# Nanobody variants against a Leptotrichiaceae excisionase

Target, excisionase from Leptotrichiaceae: MKITLTVKEAAEFTKLGEQQIRVGLQRKILPFGIAIGKPSKTRKDFIVYRYHIPIKKVEDYMGIKYDDYLKNIV

Starting nanobody, numbered sequentially along the chain: QVQLVESGGGSVQAGGSLRLSCAASGSISSINAYGWFRQAPGKEREGVAALFPRFGITYYADSVKGRFTVSLDNAKNTVYLQMNSLKPEDTALYYCAARSRKGPGWNRAEFYDYWGQGTQVTVSA

Modelled complex:
């Protein structure tokens, strides 16, 4: 049972850009997920981010059910 | 700034049909959804139907599914509500609404920013 979206899936659904979503979650501007950062072990001064994007929060943001969106993309 | 003007209300016998129109003008490119709401005397306003233009997705209240159809004519910027098989319980003041902000649910009036003045629909037994 799918409960989260990738950044790419969220971008396709919301019609936002992928980088817009990454930055928006990092800066807590977007309300439908979180960005989890860790310092890179191999890259100086670099933060590696992971994203947690619950489908239900994206649905609340959009006002549309994700399943309904999927049925209408073809 | 969006203006909405409803028309098409009236009286009809049960089993009849009406088509409501809602002409939209102003900054309409910012609209995420159009909604039809209704309010019967002594009752709370309820969502009837919604259309999300960018996605082509529609939603309906369970009480009207299969009888009502919402549609949009982009050339005329006019939203329609085709109401078939009308029942006395459909009697209400019908409002067109539009929203430009995000928010949960298609049927929550508090997320609709623009409202028409309403048009009366009366269905006789």
């Amino acid at each position: 049972m799918k409960i989260t979206l990738t950044v790419k899936e969220a971008a396709e659904f919301t019609k936002l850009g992928e980088q817009q979503i990454r930055v928006g979650l990092q800066r807590k501007i977007l309300p439908f997920g979180i960005a989890i950062g860790k310092p890179s072990k191999t890259r100086k001064d670099f933060i590696v981010y992971r994203y947690h994007i619950p489908i239900k929060k994206v649905e609340d943001y959009m006002g549309i059910k994700y399943d309904d969106y999927l049925k209408n993309i073809v | 700034q969006v203006q909405l003007v409803e028309s098409g209300g009236g009286s009809v016998q049960a089993g009849g049909s009406l088509r409501l129109s809602c002409a939209a003008s102003g900054s309409i490119s910012s609209i995420n959804a159009y909604g039809w709401f209704r309010q019967a005397p002594g009752k709370e306003r309820e969502g009837v139907a919604a259309l999300f233009p960018r996605f082509g997705i529609t939603y309906y209240a369970d009480s009207v599914k299969g009888r009502f159809t919402v549609s949009l004519d982009n050339a005329k910027n006019t939203v329609y509500l085709q109401m078939n098989s009308l029942k006395p319980e459909d009697t209400a003041l019908y409002y067109c609404a539009a929203r430009s902000r995000k928010g949960p649910g298609w049927n929550r009036a508090e997320f609709y920013d623009y409202w028409g003045q309403g048009t009366q629909v009366t269905v006789s037994a």

Every structure and outcome here comes from a model's prediction, not from an experiment.

## Gly56 to Phe and Pro104 to Leu

It seems that this pair, placed in the starting design, is unfavorable to predicted binding. In CDR2, Gly56 grazes target Asn72, while in CDR3, Pro104 rests against target Asp60. The variant has no reliable pose. Added bulk or altered loop shape could be responsible, and the starting design remains the current lead.

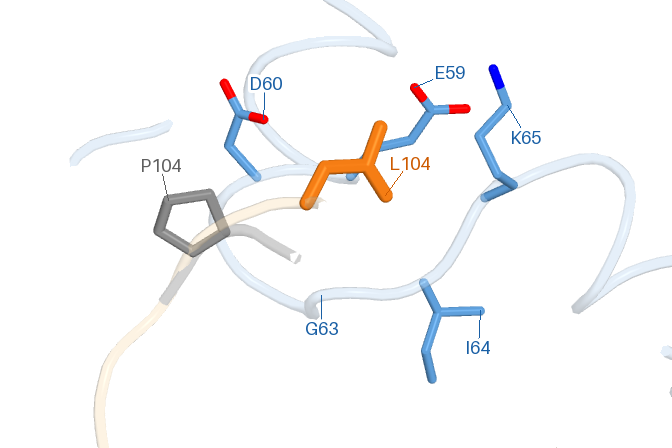
Pro104 to Leu near target Asp60 and Gly63, with the old side chain gray, the new one orange and target residues blue. Only one of the repeated predictions is pictured each time, with dashes for its possible hydrogen bonds; the text goes by what most predictions agree on, which may be fewer bonds.

## Lys102 to Pro

What this substitution does is boost predicted binding. Proline keeps the lysine's contact with target Tyr61. Next door, binder Gly103, already hydrogen-bonded backbone to backbone with Tyr61, gains a similar bond to target Gly63. The ring may hold CDR3 in a shape suited to this pairing. Pro102 enters the current lead.

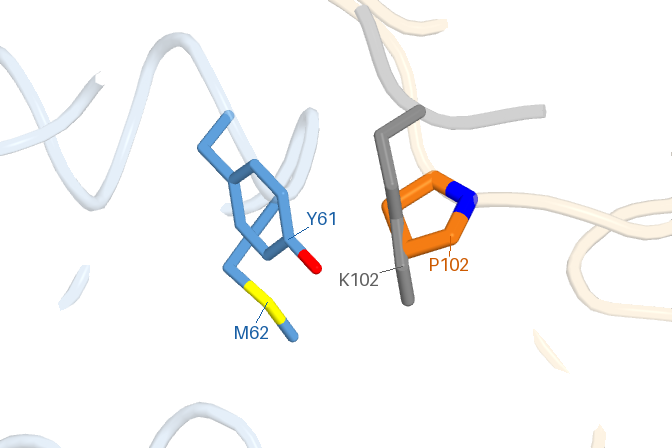
Lys102 to Pro beside target Tyr61 and Met62.

## Phe52 to Asn and Gly103 to Val

For this pair, predicted binding heads sharply downward. In the current lead, Phe52 lies against target Ile64 and Gly103 pairs with the target backbone, but the variant cannot be placed with confidence. Polar asparagine is a poor partner for isoleucine, and branched valine may strain the loop. Either could explain the drop, and neither is kept.

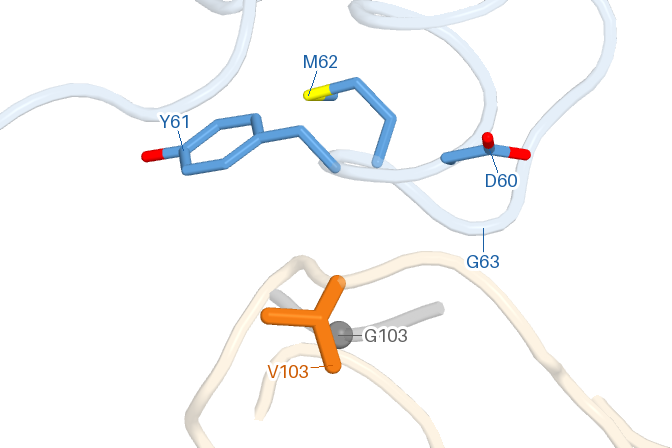
Gly103 to Val, overlaid on the earlier pose, with target Asp60 through Gly63.

## Arg54 to Pro and Gly56 to Arg

These substitutions probably leave the binder holding the target far less tightly in the model. Arg54 touches target Lys15 despite their shared positive charge, and Gly56 brushes target Asn72. No dependable pose emerges. Adding a proline while removing a glycine may distort the CDR2 turn, so any relief of repulsion goes unseen. The current lead stands.

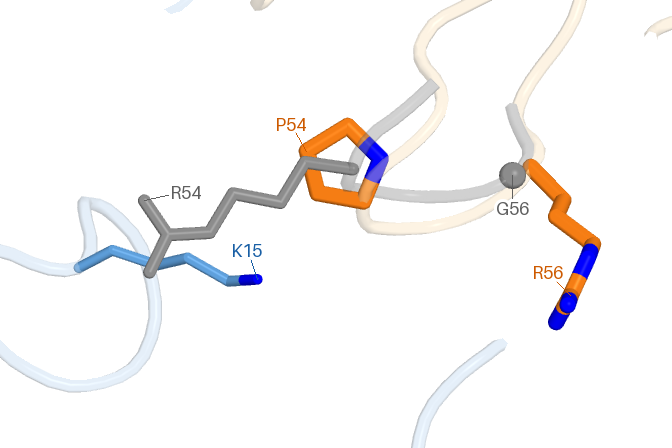
Arg54 to Pro and Gly56 to Arg, shown with target Lys15.

## Ile31 to Val and Phe55 to Tyr

The predicted consequence is strengthened binding. Tyr55 retains the phenylalanine's contacts with target Lys15, Met62, Ile64 and Tyr69, and now also touches target Phe13 and hydrogen-bonds to its backbone. Binder Ile57 picks up target Tyr69. Position 31, in CDR1, makes no lasting contact with either residue, so the new hydroxyl is the likelier cause, though it is not tested alone. Both substitutions carry forward.

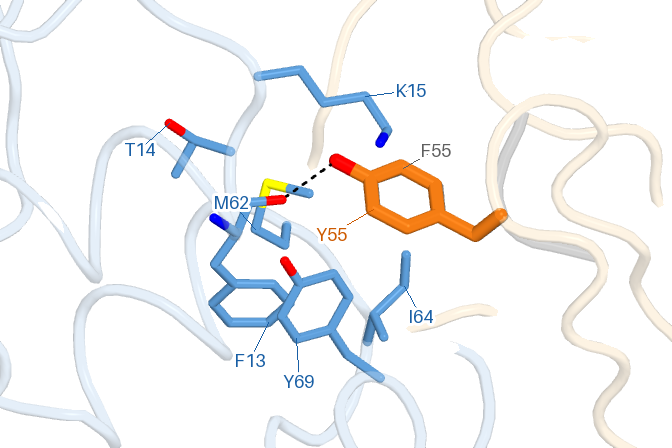
Phe55 to Tyr among target Phe13, Lys15, Met62, Ile64 and Tyr69.

## Phe52 to Leu and Tyr55 to His

If these substitutions are made, binding is expected to be much poorer. Both shrink aromatic side chains that meet target Ile64, and the model finds no trustworthy pose. Histidine is shorter and more polar than tyrosine, so it may neither fill the nonpolar patch nor reach the backbone of target Phe13. The current lead is unchanged.

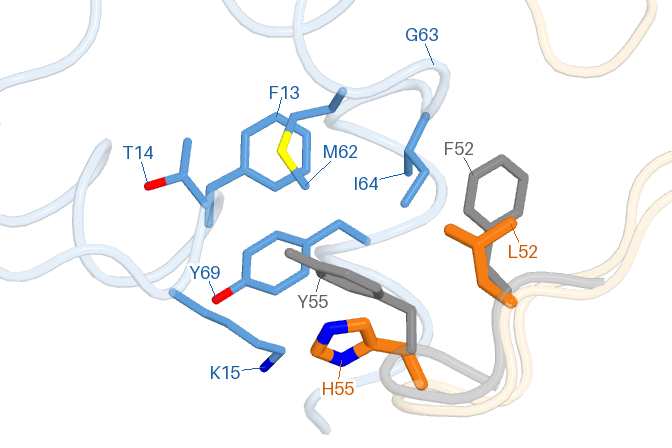
Tyr55 to His and Phe52 to Leu, overlaid on the earlier pose, with target Phe13, Met62, Ile64 and Tyr69.

## Gly105 to Glu

This substitution appears strongly unfavorable to predicted binding. Gly105 only skims target Asp60 and Gly63, yet glutamate here leaves the pose unresolved. It may be repelled by Asp60, or CDR3 may need glycine's small size and flexibility. Gly105 stays.

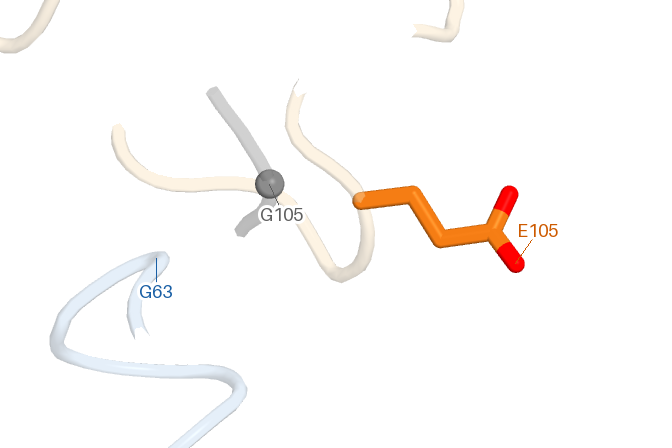
Gly105 to Glu near target Gly63.

## Ile28 to Thr and Arg54 to Gly

What this pair does, basically, is leave predicted binding as it was. Position 28 has no persistent target contact before or after. Gly54 gives up most of the arginine's contact with target Lys15 but also removes a like charge, and the effects may cancel. The current lead is retained.

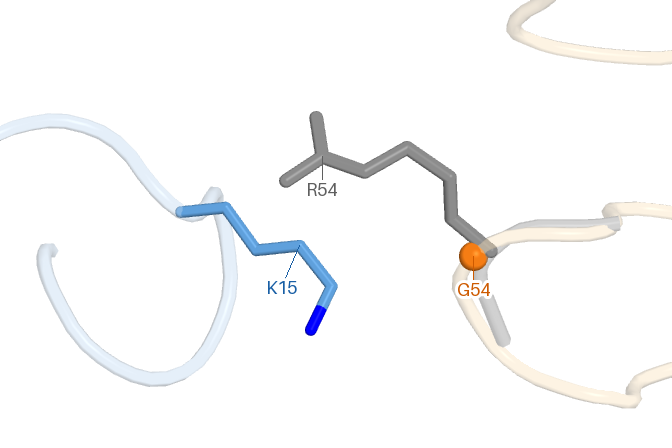
Arg54 to Gly beside target Lys15.

## Asn32 to Tyr and Phe111 to Leu

With this pair, predicted binding moves upward. Asn32 has no stable hold on the target, whereas Tyr32 leans on target Met62 and hydrogen-bonds to its backbone, bringing CDR1 into the interface. Binder Arg99 loses its own bond to that backbone, Tyr55 loses its packing against target Phe13, and Pro104 regains target Asp60. Position 111 has no regular contact either way, which suggests, without proving, that Tyr32 drives the gain. Both join the current lead.

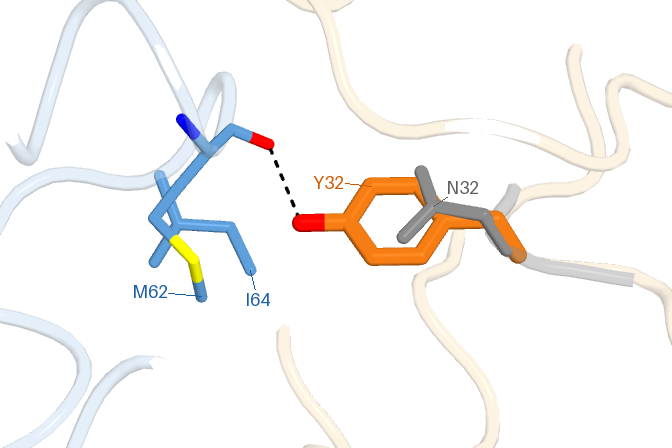
Asn32 to Tyr with target Met62 and Ile64.

## Trp106 to Thr

Threonine here probably leaves the binder less tightly bound, the model suggests. Both side chains only graze target Gly63, and binder Tyr55 even recovers its packing against target Phe13. The contacts do not explain the loss, though tryptophan may support CDR3 from within. Trp106 stays.

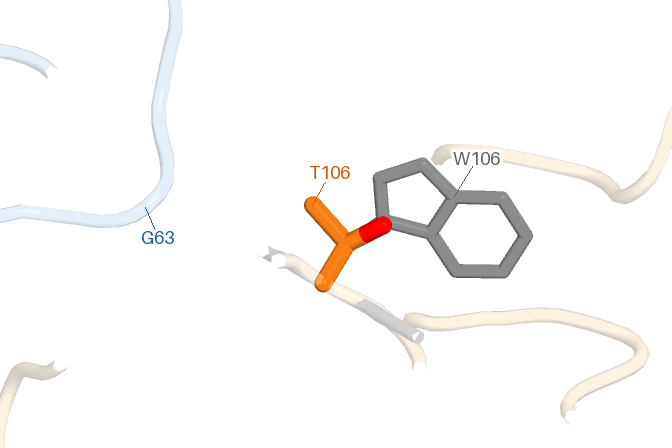
Trp106 to Thr near target Gly63.

## Ile57 to Val and Tyr59 to Phe

The computed consequence is greatly weakened binding. In the current lead, Ile57 lies along target Asp68, Tyr69 and Asn72. Tyr59 contacts target Ile64 and Asp68 and hydrogen-bonds to Asp68 and the backbone of target Lys65. The variant yields no credible pose, although it lacks only a methyl and a hydroxyl. Losing the hydroxyl's hydrogen bonding is a plausible cause, but valine may contribute. Neither is adopted.

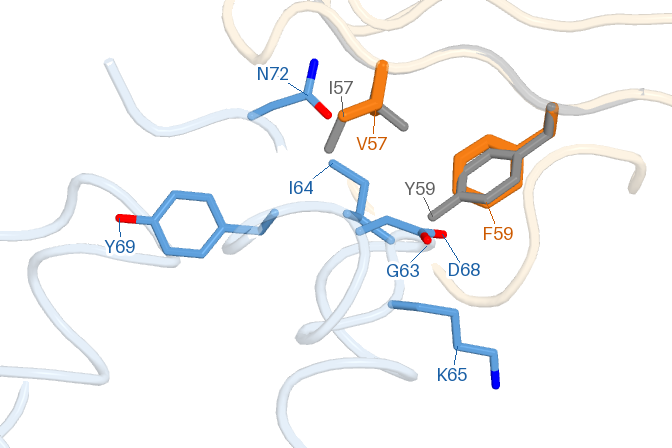
Tyr59 to Phe and Ile57 to Val, overlaid on the earlier pose, with target Lys65, Asp68, Tyr69 and Asn72.

## Ile57 to Ser and Tyr59 to Gly

If the same positions are cut back this far, binding is predicted to be far poorer. The pose is again uncertain. Serine offers little nonpolar surface to target Tyr69, and glycine has neither a ring for target Ile64 nor a hydroxyl for target Asp68. The current lead holds.

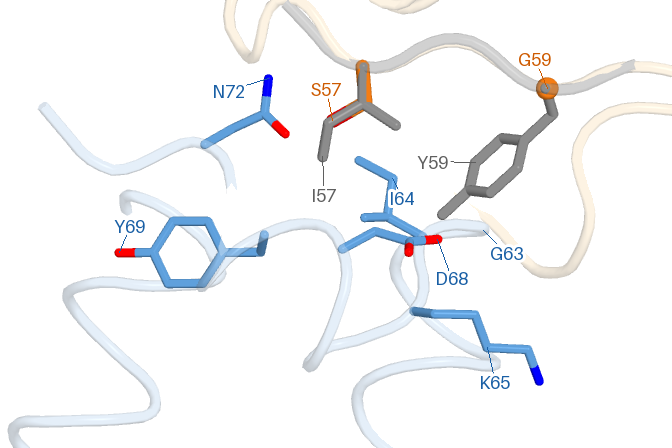
Ile57 to Ser and Tyr59 to Gly, overlaid on the earlier pose, with target Ile64, Asp68 and Tyr69.

## Phe52 to Ile and Pro102 to Ile

It seems that this pair is highly unfavorable to modelled binding. Ile52 still meets target Ile64, and Ile102 touches target Met62 as well as Tyr61. Binder Ile57 gains target Ile64, while Tyr59 and Pro104 gain target Gly63. However, Tyr32 stops packing against Met62, Tyr55 loses a hydrogen bond that the current lead makes to the backbone of target Thr14, and Gly56 loses one to target Asn72. The new contacts apparently fail to repay these losses, and the variant is set aside.

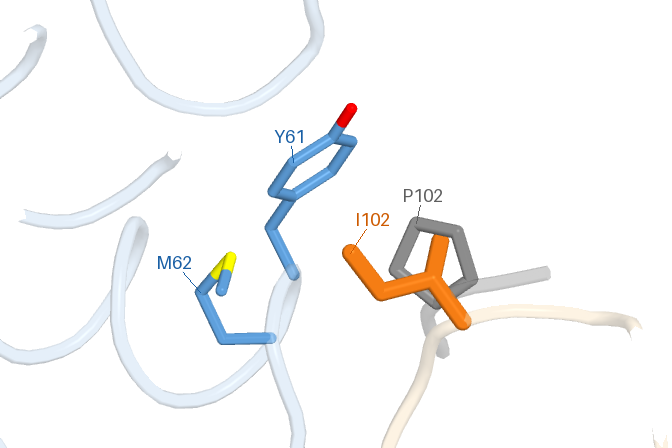
Pro102 to Ile beside target Tyr61 and Met62.

## Gly56 to Ala and Pro104 to Met

What these substitutions do is reduce predicted binding. Ala56 preserves the backbone hydrogen bond to target Asn72, and Met104 keeps contact with target Asp60 while adding a bond between their backbones. Contacts therefore do not account for the decline. As in the first variant, replacing this glycine and proline may disturb loop shape. Both original residues stay.

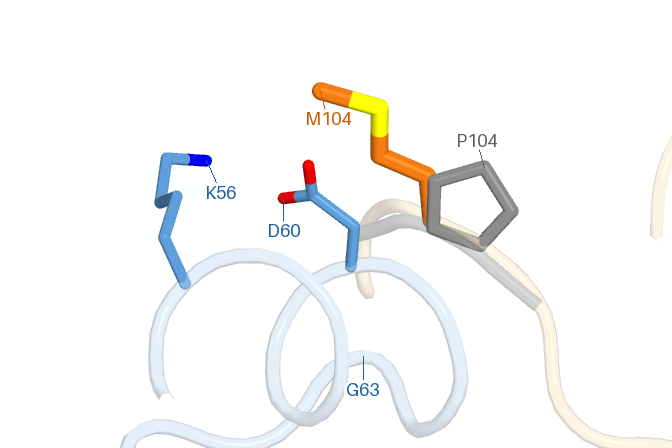
Pro104 to Met near target Lys56, Asp60 and Gly63.

## Tyr55 to His and Pro102 to Lys

Here, predicted binding runs steeply downward, and no convincing pose remains. Histidine probably cannot reproduce the tyrosine's bonds to the backbone of target Phe13 and Thr14, while lysine undoes the earlier gain beside target Tyr61. The starting design holds a pose with Lys102, which casts more suspicion on His55. The current lead stands.

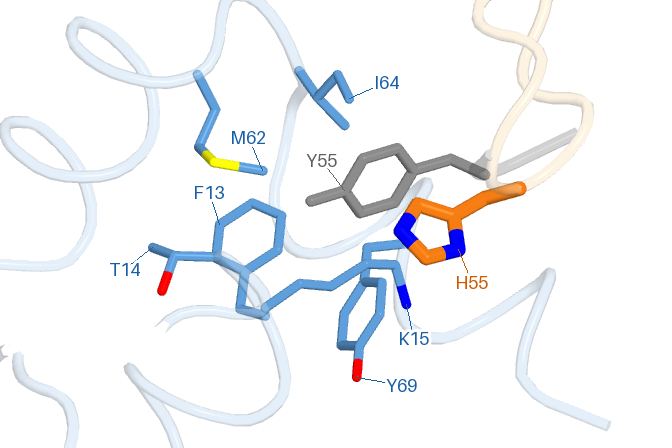
Tyr55 to His, overlaid on the earlier pose, with target Phe13, Thr14, Met62 and Tyr69.

## Tyr32 to Ile

Isoleucine probably leaves the binder gripping far less tightly, as the model sees it. Its side chain cannot replace the tyrosine's hydrogen bond to the backbone of target Met62, and the pose becomes unreliable. Earlier leads hold a pose with Asn32, so branched bulk may also fit badly here. Tyr32 is kept.

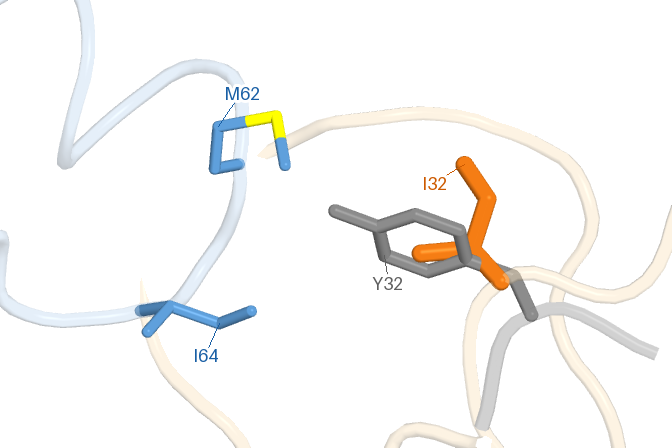
Tyr32 to Ile with target Met62 and Ile64.

## Tyr55 to Leu

The expected consequence is much weaker binding. Leucine keeps only target Tyr69, giving up the hydrogen bonds to target Phe13 and Thr14 and the contacts with target Lys15, Met62 and Ile64. Binder Gly56 also loses target Asn72, and Ile57 loses Tyr69. A large aromatic ring seems necessary to span this patch and seat CDR2. Tyr55 stays.

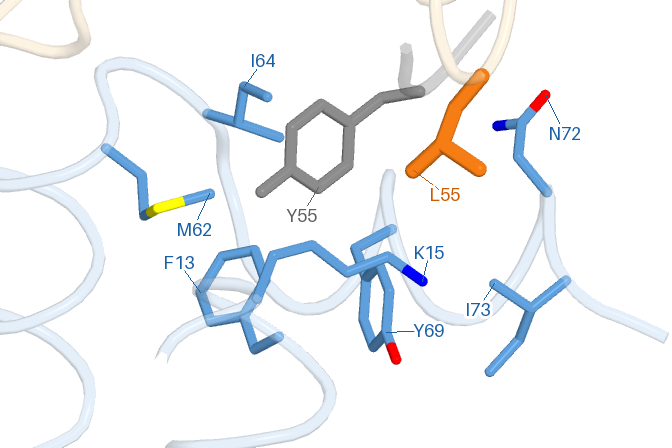
Tyr55 to Leu among target Phe13, Lys15, Met62, Ile64 and Tyr69.

## Gly103 to Phe

If phenylalanine goes here, binding is predicted to be far poorer. The backbone bonds to target Tyr61 and Gly63 survive, but binder Tyr55 loses its bond to target Thr14. That alone hardly explains so large a drop. Strain from a side chain at this position would fit both this variant and the one carrying Val103. Gly103 remains.

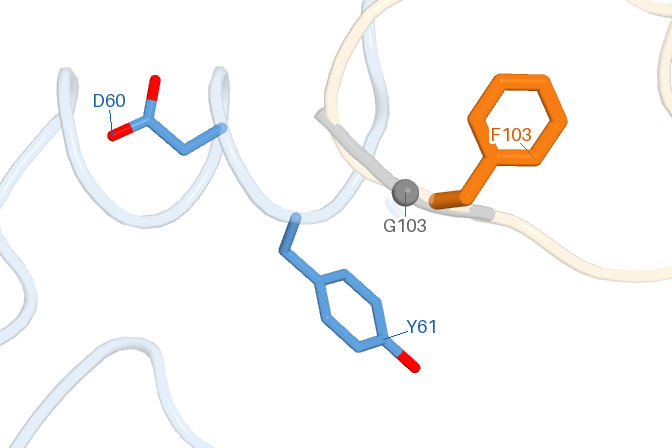
Gly103 to Phe beside target Asp60 and Tyr61.

## What the target wants from a binder

The best design carries Ile31 to Val, Asn32 to Tyr, Phe55 to Tyr, Lys102 to Pro and Phe111 to Leu. It has a confidently modelled interface and is predicted to bind far better than the start.

Final sequence: QVQLVESGGGSVQAGGSLRLSCAASGSISSVYAYGWFRQAPGKEREGVAALFPRYGITYYADSVKGRFTVSLDNAKNTVYLQMNSLKPEDTALYYCAARSRPGPGWNRAELYDYWGQGTQVTVSA

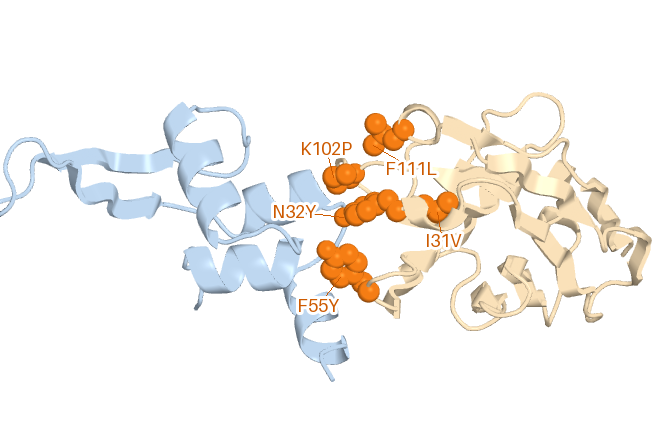
The final complex, with the target pale blue, the binder pale orange and side chains that differ from the start as orange spheres.

The predictions favor tyrosines that combine nonpolar packing with hydrogen bonds to exposed target backbone. Binder Tyr55 spans target Met62, Ile64 and Tyr69 and reaches Phe13 and Thr14. Binder Tyr32 engages target Met62, and Tyr59 ties target Lys65 and Asp68. Binder Phe52 and Ile57 supply nonpolar surface against target Ile64 and Tyr69, respectively, although neither is varied alone.

In CDR3, the predictions favor proline at 102 and glycine at 103, pairing with the backbone of target Tyr61 and Gly63. They also favor keeping binder Gly105 and Trp106 and, on paired evidence only, Gly56 and Pro104. Binder positions 28, 31 and 111 appear tolerant, and position 54 accepts glycine.

The changes to avoid, on these predictions, are smaller side chains in place of the interface tyrosines, bulk at binder position 103 and glutamate at 105. An added contact is no guarantee of better predicted binding, especially when it costs existing hydrogen bonds.